# Fitting an antibody to an ArsR family regulator

A tyrosine in a loop between two helices, with an aspartate beside it, marked this site on an ArsR family transcriptional regulator from Seleniivibrio. The binder was an antibody Fv, numbered here sequentially along each chain rather than by an antibody scheme. Nothing was measured: every structure and every effect on binding was predicted by a model.

Target sequence: MTQLDSAVEIIKSIADRNRMRILLMLNKRPMCVCELDAVLGIALSTISAHLKQMRSAGVITSEKDGRWVIYRISDDTSIRTIVSSLSGQLYDDTQVVEDLKMIDGISREECAKK

Starting design: VH: EVQLVESGGGLVQPGGSLRLSCAASGFTLSSNGIHWVRQAPGKGLEWVAGILLRSGYTYYADSVKGRFTISADTSKNTAYLQMNSLRAEDTAVYYCARGGELGGYYFAYWGQGTLVTVSS VL: DIQMTQSPSSLSASVGDRVTITCRASQDIYLNLAWYQQKPGKAPKLLISWAFILASGVPSRFSGSGSGTDFTLTISSLQPEDFATYYCQQVDITRSTFGQGTKVEIK

Co-folded model of the target and the binder:
């Protein structure tokens, strides 16, 4: 797989309104699917499909923490550079600001009661 | 050639008021947030306030909440910090700052600073 | 509020030395940390964003590492122009907190 092919796969994996929102929320902190759902308010199957696309491209990783699967931004420096650049362009976007403020009030404990 | 130029500093008595200005050039203020960061003589940096003009949010450090008001006039490409009920501990150099192109919340651009002295 | 504690408060080192400065957050801030350099009479200069990302124009001898609560700024080979005070900063959308600073003096 060439560097060009890898770059195209990375961009395609985040080229969607909701996947970009997921990316920027995970830039603030690692999150489980239920926390992401609490902000996005879309079908869980859709969120799971988004996460699968982003993970397959290497943009995010996942890890088990007890019964939860926690998603986070990849440790890859090139991915972190891309995410940092997008955050810098979008930090004052109304939707992004609202998303990031909303996740301050969300916890796995509250999500677990669903 | 992003530039930020602070003005309006000076000597003021405790309980007084002062308004600082941050004139921006080389970018459109309405597309970027502006923050104020202060540094007391011989001390470290303290973030004071921020305004995110696209989203419309303003934020304040607890130490100034209720006394300071950040605002902007986009037609003049200028941000302001209205400081009321000033105290001796507000004595500092006040910088305005803007985030960088790579890091969003990371202050890559700073003005030269303006000194505010609160003294009887 | 998140407190940021830097260590040491000051240090003396020779040109060519490897210098490390640490920053501890009072709670987990993930990677949301910046490093700044400030010389006397000047505004701060951004060195590192998001714990690791070197700012434009910053020499490659500077690097950042860490995550969660413990972060390190490293100068791999100290130069005379690196005499300055260094600050870490917790970065958030609604507020920000700086460390108290670390003064680096050249022997």
């Amino acid at each position: 797989m060439t560097q060009l092919d890898s770059a195209v796969e990375i961009i395609k994996s985040i080229a969607d309104r909701n996947r970009m929102r997921i990316l920027l929320m995970l830039n603030k902190r690692p999150m489980c699917v239920c926390e992401l759902d609490a902000v996005l308010g879309i079908a869980l199957s859709t969120i799971s499909a988004h996460l699968k696309q982003m993970r397959s491209a290497g943009v995010i990783t996942s890890e088990k923490d007890g019964r939860w699967v926690i998603y986070r931004i990849s440790d890859d420096t090139s991915i972190r550079t891309i995410v940092s650049s997008l955050s810098g362009q979008l930090y004052d976007d109304t939707q992004v600001v609202e998303d990031l403020k909303m996740i301050d009030g969300i916890s796995r404990e509250e999500c677990a009661k669903k | 050639e992003v530039q930020l130029v602070e003005s309006g500093g000076g000597l003021v008595q405790p309980g007084g008021s002062l308004r600082l200005s941050c004139a921006a050039s080389g970018f459109t203020l309405s597309s970027n947030g502006i923050h104020w960061v202060r540094q007391a003589p011989g001390k470290g940096l303290e973030w004071v306030a921020g305004i995110l003009l696209r989203s419309g949010y303003t934020y304040y450090a607890d130490s100034v909440k209720g006394r300071f008001t950040i605002s902007a006039d986009t037609s003049k490409n200028t941000a302001y910090l209205q400081m009321n009920s000033l105290r001796a501990e507000d004595t500092a150099v006040y910088y305005c700052a803007r985030g960088g192109e790579l890091g969003g919340y990371y202050f890559a651009y700073w003005g030269q600073g303006t000194l505010v002295t609160v003294s009887s | 509020d998140i407190q940021m504690t830097q260590s040491p408060s000051s240090l003396s080192a020779s040109v060519g030395d490897r210098v490390t400065i640490t920053c501890r957050a009072s709670q987990d801030i993930y990677l949301n940390l910046a490093w700044y350099q400030q010389k006397p009479g000047k505004a701060p200069k951004l060195l590192i964003s998001w714990a690791f990302i070197l700012a434009s124009g910053v020499p490659s001898r500077f690097s950042g590492s860490g995550s969660g609560t413990d972060f390190t700024l490293t100068i791999s080979s100290l130069q005379p122009e690196d005499f300055a005070t260094y600050y870490c900063q917790q970065v958030d959308i609604t507020r920000s907190t700086f460390g108290q600073g670390t003064k680096v003096e050249i022997k």

At the start, the heavy chain gathered around that pair, target Y91 and D92, and reached target V97 on the following helix. The light chain covered a basic stretch around target K28 and a helix bearing target R80. Each mutant was made from, and compared with, the best design so far, called the template.

## The tyrosine loop

The first mutant was heavy G33->Q/S55->R. Heavy G33 had made a backbone hydrogen bond to target Y91, while heavy S55 had hydrogen-bonded to target D92 through backbone and side chain and rested against target V97. Applied to this binder, the pair was predicted to be very detrimental to binding, and was dropped. No reliable pose emerged. Two long side chains may have crowded the loop, but neither could be blamed alone.

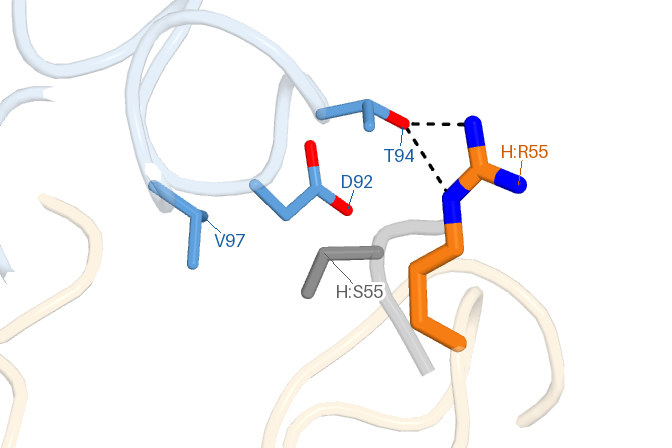
Heavy S55->R is shown with the old side chain in gray, the new one in orange, and target D92, T94 and V97 in blue. These views use one predicted model apiece and draw its polar contacts as dashes; some don't hold up in repeat predictions, and the text doesn't count them.

Heavy G33->R/G104->Q replaced two glycines, the first bonded to target Y91 and the second just brushing it. The model flagged a possible large loss of affinity, so the template stayed. The complex was too uncertain to read contacts from. Glycine allows a very close approach, and the space around the tyrosine may have been too tight for these replacements.

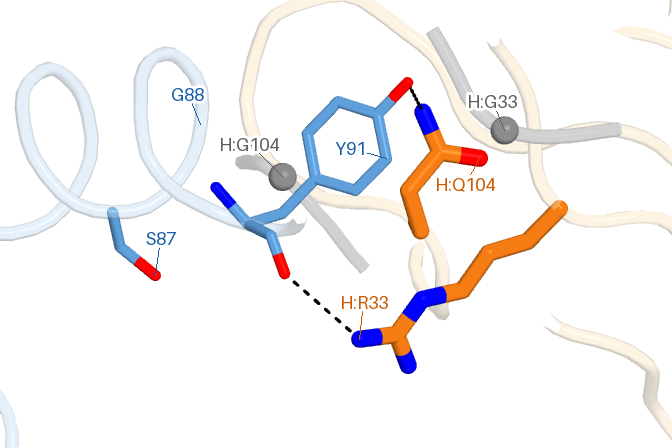
Heavy G33->R/G104->Q is shown with target S87, G88 and Y91.

## The light chain and the helices

Light I93->G removed a CDR-L3 side chain that had lain against target V97 and L100. With glycine installed, the antibody was expected to be an inferior binder, and isoleucine was retained. The mutant could not be placed with confidence. Losing a hydrophobic contact and loosening the loop were both plausible costs.

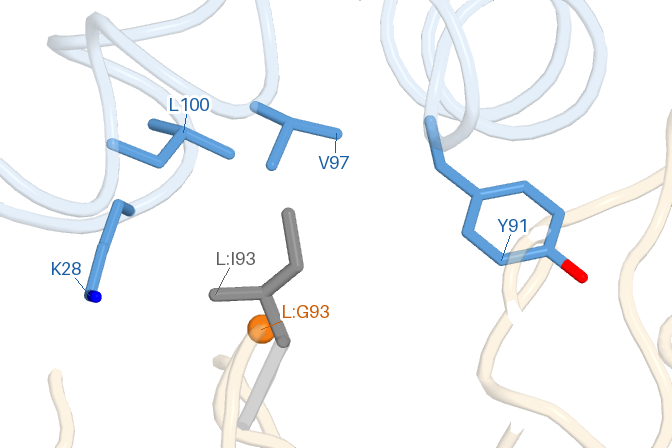
Light I93->G is shown with target K28, Y91, V97 and L100.

Heavy G33->A/light I53->K changed the glycine bonded to target Y91 and a CDR-L2 isoleucine that had grazed target R80 and T81. By the model's account, the pair likely enhanced binding, and this mutant became the template. Light K53 hydrogen-bonded to target S84, whereas heavy A33 lost the backbone bond and only skimmed target Y91. Lysine probably suited this polar helix face better than isoleucine, and alanine seemed small enough to be tolerated, though their contributions were not separated.

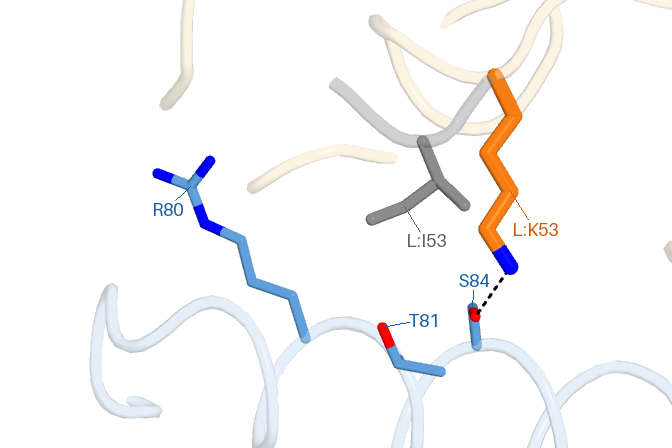
Light I53->K is shown with target R80, T81 and S84.

Light L31->I/T94->S made two conservative swaps. Light L31 had leaned on target R80, and light T94 had touched target K101 and hydrogen-bonded to target D104. In this template, the edits were predicted to benefit binding, and both were carried forward. Light I31 still met target R80, and light S94 kept the hydrogen bond but left target K101. Light W50 also stopped packing against target N27. With nothing new formed, the contacts did not explain the gain.

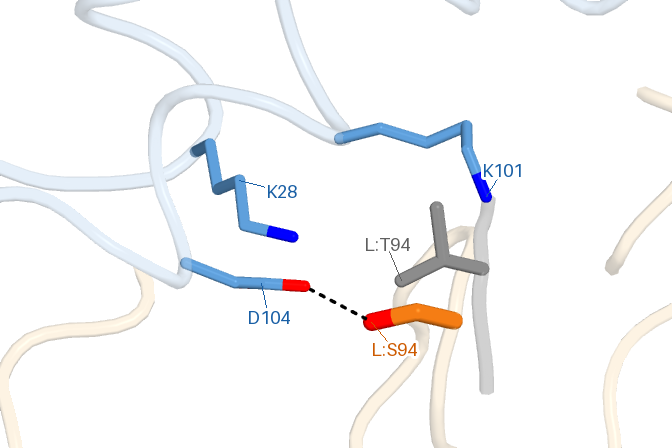
Light T94->S is shown with target K28, K101 and D104.

## The basic stretch and its neighboring helix

Light I29->K put a charge at a CDR-L1 position that had scarcely reached target N27. The prediction flagged it as possibly making no difference to affinity, and it was not adopted. The lysine made equally faint contact with target N27, while heavy A33 settled against target Y91. Light position 29 probably lay too far toward the margin for lysine to find a partner.

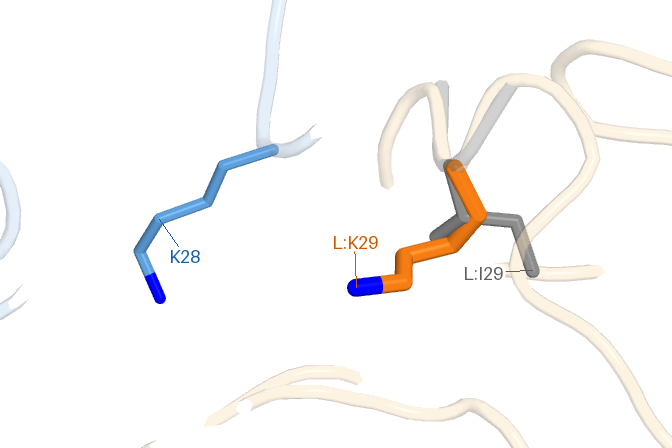
Light I29->K is shown with target K28.

Light I31->Q/D92->M altered the isoleucine resting on target R80 and the aspartate that formed a salt bridge with target K28, close to the like charge of target D104. With these edits in place, the antibody was expected to be a far poorer binder, and the template stood. There was no dependable pose to inspect. Losing the salt bridge may have outweighed any relief from repulsion, although the polar glutamine could also have spoiled the packing.

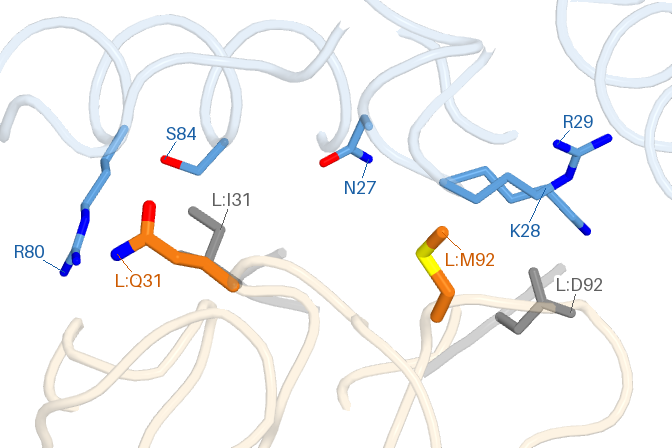
Light I31->Q/D92->M is laid onto the template's pose, with target N27, K28, R29, R80 and S84.

Light K53->Q exchanged the lysine bonded to target S84 for a neutral amide. From what the model said, this likely diminished binding, so lysine stayed. Glutamine kept the hydrogen bond, but contacts moved elsewhere. Light D28 lost its packing on target P30 and its salt bridge to target R72, and heavy L52 left target Y91. In exchange, heavy A33 packed and bonded with target Y91, and heavy L53 gained a backbone bond to target D92. The bond to target S84 was apparently not the whole story, and lysine's charge or reach may have mattered too.

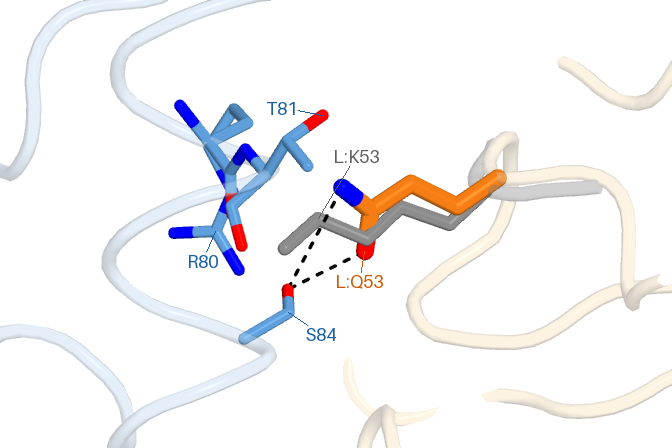
Light K53->Q is shown with target R80, T81 and S84, with the template laid onto the mutant's pose.

## CDR-H2 and the loop aspartate

Heavy L52->S shortened a side chain that had nestled against target Y91 and D92. Applied to the template, it was predicted to be detrimental to binding and was set aside. The serine touched and hydrogen-bonded to target D92 but no longer reached target Y91, which heavy A33 now met. Heavy R54 gained a salt bridge to target D92 and a bond to the backbone of target Q89, while heavy R54 and S55 lost their earlier hydrogen bonds to target D92. The new polar contacts seemingly could not replace those bonds and leucine's cover over the ring.

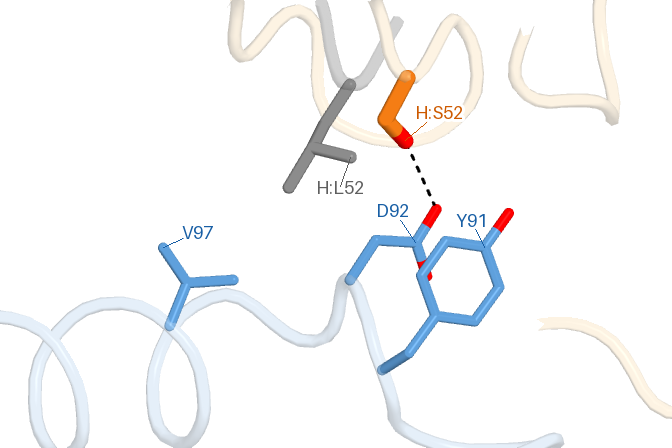
Heavy L52->S is shown with target Y91, D92 and V97.

Heavy S55->L replaced a serine whose backbone and hydroxyl both bonded to target D92. The model flagged a possible affinity gain, and the mutant became the template. Leucine gave up those bonds and packed across target D92, T94 and V97. Heavy R54 traded its own backbone bond for a salt bridge with target D92 and a bond to that residue's backbone, while heavy Y57 left target K101. Leucine probably buried the nonpolar surface of the threonine and valine while the arginine satisfied the aspartate.

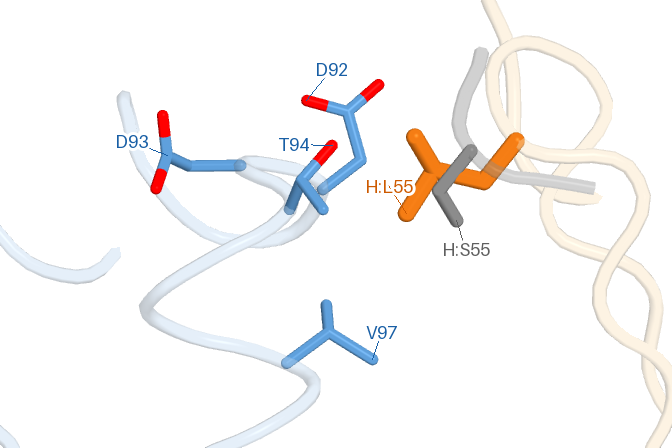
Heavy S55->L is shown with target D92, D93, T94 and V97.

Heavy Y57->H/G104->L changed a tyrosine that lay on target V97 and hydrogen-bonded to target E98, along with the glycine near target Y91. With both installed, the antibody was expected to be a much weaker binder, and neither was kept. Histidine held on to target V97 but lost target E98. Heavy L104 packed against target Y91, yet heavy L52 lost its contact there, heavy Y105 lost its bond to that residue's backbone, and light K53 lost its bond to target S84. The leucine may have displaced better partners, or histidine may have been too short.

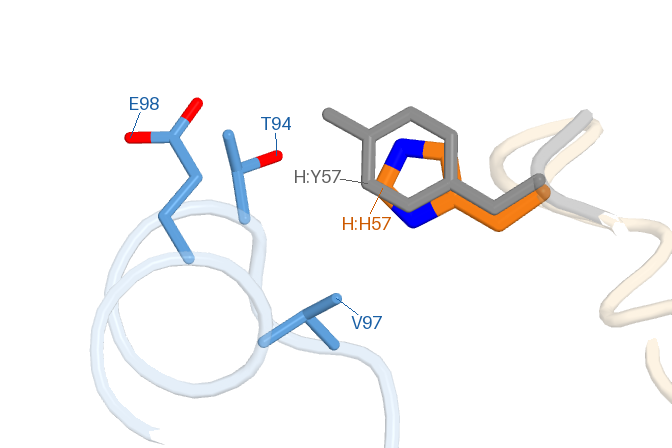
Heavy Y57->H is shown with target T94, V97 and E98.

Heavy R54->Y/light I29->E replaced the arginine that held target D92 by packing, a salt bridge and a bond to its backbone, plus an isoleucine at the fringe of target N27 and K28. According to the model, this likely diminished binding greatly, and the template was unchanged. No trustworthy pose resulted. Tyrosine could not supply the arginine's charge, which made it a suspect, but the earlier tolerance of lysine at light position 29 did not clear glutamate.

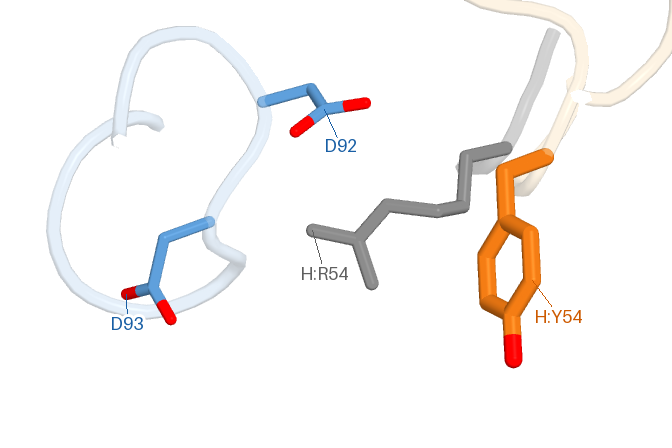
Heavy R54->Y is laid onto the template's pose, with target D92 and D93.

Heavy L52->I/R54->P changed that same arginine and the leucine now touching target Y91, D92 and V97. In this binder, the pair was predicted to be highly detrimental to binding and was discarded. Its placement remained uncertain. Proline removed the charge and restricted the backbone, and isoleucine branched nearer the main chain, so either could have distorted CDR-H2.

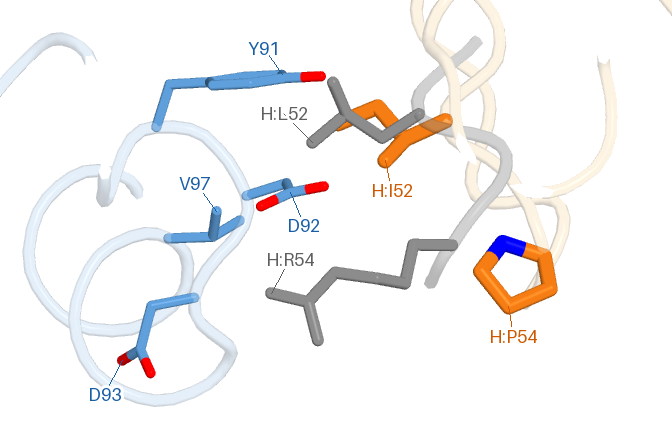
Heavy L52->I/R54->P is laid onto the template's pose, with target Y91, D92, D93 and V97.

## From the helix serines to the loop

Heavy N32->Y/light K53->T altered an asparagine in glancing contact with target Y91 and the lysine bonded to target S84. The computed flag was a possible loss of affinity, so the template remained. Despite its size, heavy Y32 still hardly met target Y91, and light T53 made no lasting target contact. Threonine was probably too short, consistent with the earlier preference for lysine, though the heavy edit may have contributed.

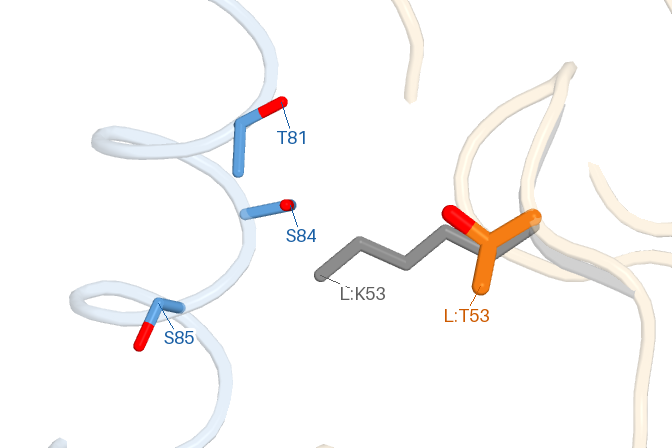
Light K53->T is shown with target T81, S84 and S85.

Light W50->E replaced a tryptophan that, in this template, lay across target S84 and S87. With glutamate installed, the antibody was expected to be a far inferior binder, and tryptophan was kept. Glutamate hydrogen-bonded to target S84, but the pose shifted. Heavy R54 lost its bond to the backbone of target D92, heavy Y57 its bond to target E98, and light D28 its salt bridge to target R72. The broad ring probably helped seat both chains.

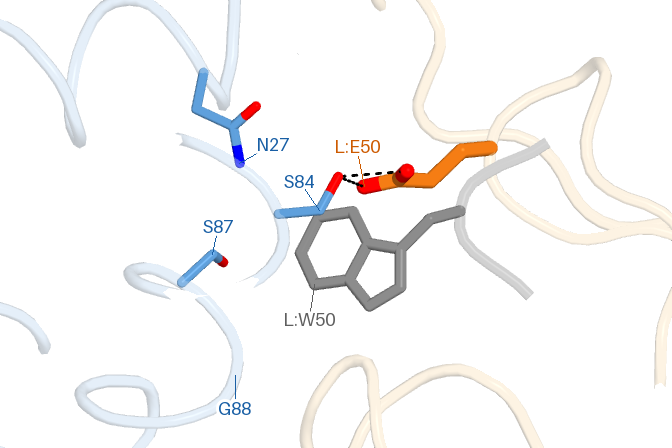
Light W50->E is shown with target N27, S84, S87 and G88.

Heavy N32->L/R54->Y changed the asparagine bordering target Y91 and the arginine paired with target D92. From what the model said, this likely weakened binding severely, and it was not carried forward. No pose was secure enough to interpret. Every mutant lacking heavy R54 had fared badly, which pointed to its hold on the aspartate, although each had carried a second edit.

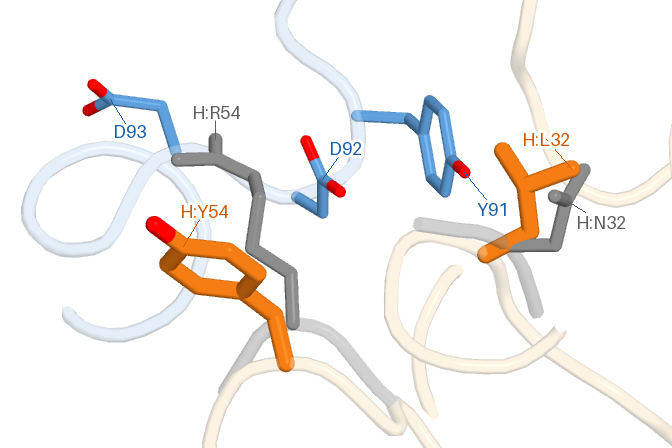
Heavy N32->L/R54->Y is laid onto the template's pose, with target Y91, D92 and D93.

## The whole interface

The best design carried heavy G33->A/S55->L and light L31->I/I53->K/T94->S. It was predicted to bind far better than the starting design, and its interface was modelled with confidence.

Final design: VH: EVQLVESGGGLVQPGGSLRLSCAASGFTLSSNAIHWVRQAPGKGLEWVAGILLRLGYTYYADSVKGRFTISADTSKNTAYLQMNSLRAEDTAVYYCARGGELGGYYFAYWGQGTLVTVSS VL: DIQMTQSPSSLSASVGDRVTITCRASQDIYINLAWYQQKPGKAPKLLISWAFKLASGVPSRFSGSGSGTDFTLTISSLQPEDFATYYCQQVDISRSTFGQGTKVEIK

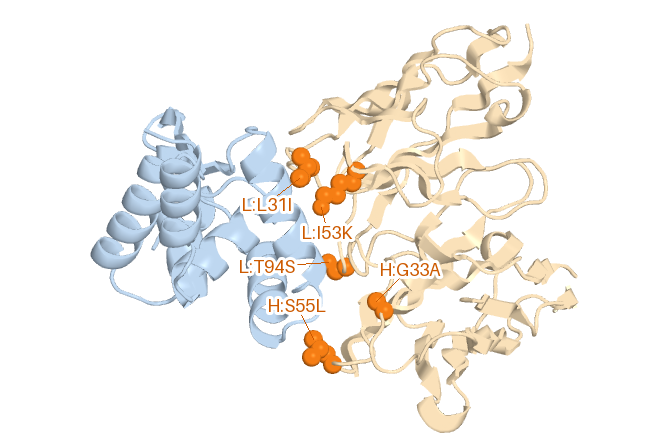
The final complex is shown with the target in pale blue, the binder in pale orange, and side chains that differ from the start as orange spheres.

On the heavy chain, the predictions favored nonpolar cover over target Y91, T94 and V97, supplied by leucines at positions 52 and 55. They also appeared to favor arginine at heavy 54 for target D92 and tyrosine at heavy 57 for target V97 and E98, though neither was edited alone. Heavy Y105, never varied, added packing and a hydrogen bond at target Y91.

On the light chain, they favored a broad aromatic at position 50 and lysine at 53, both facing target S84, and a hydrophobic side chain over glycine at 93. The best design also paired light D28 and D92 with target R72 and K28, respectively, set light I31 and F52 against target R80, and offered target D104 a hydroxyl from light S94. Light Y30, also never varied, lay against target N27, I73 and V83.

The predictions disfavored mutants that put long side chains at heavy 33 or 104, removed the charge at heavy 54 or light 92, or traded the packing of heavy L52 or light W50 for a polar side chain, even one that made a new hydrogen bond.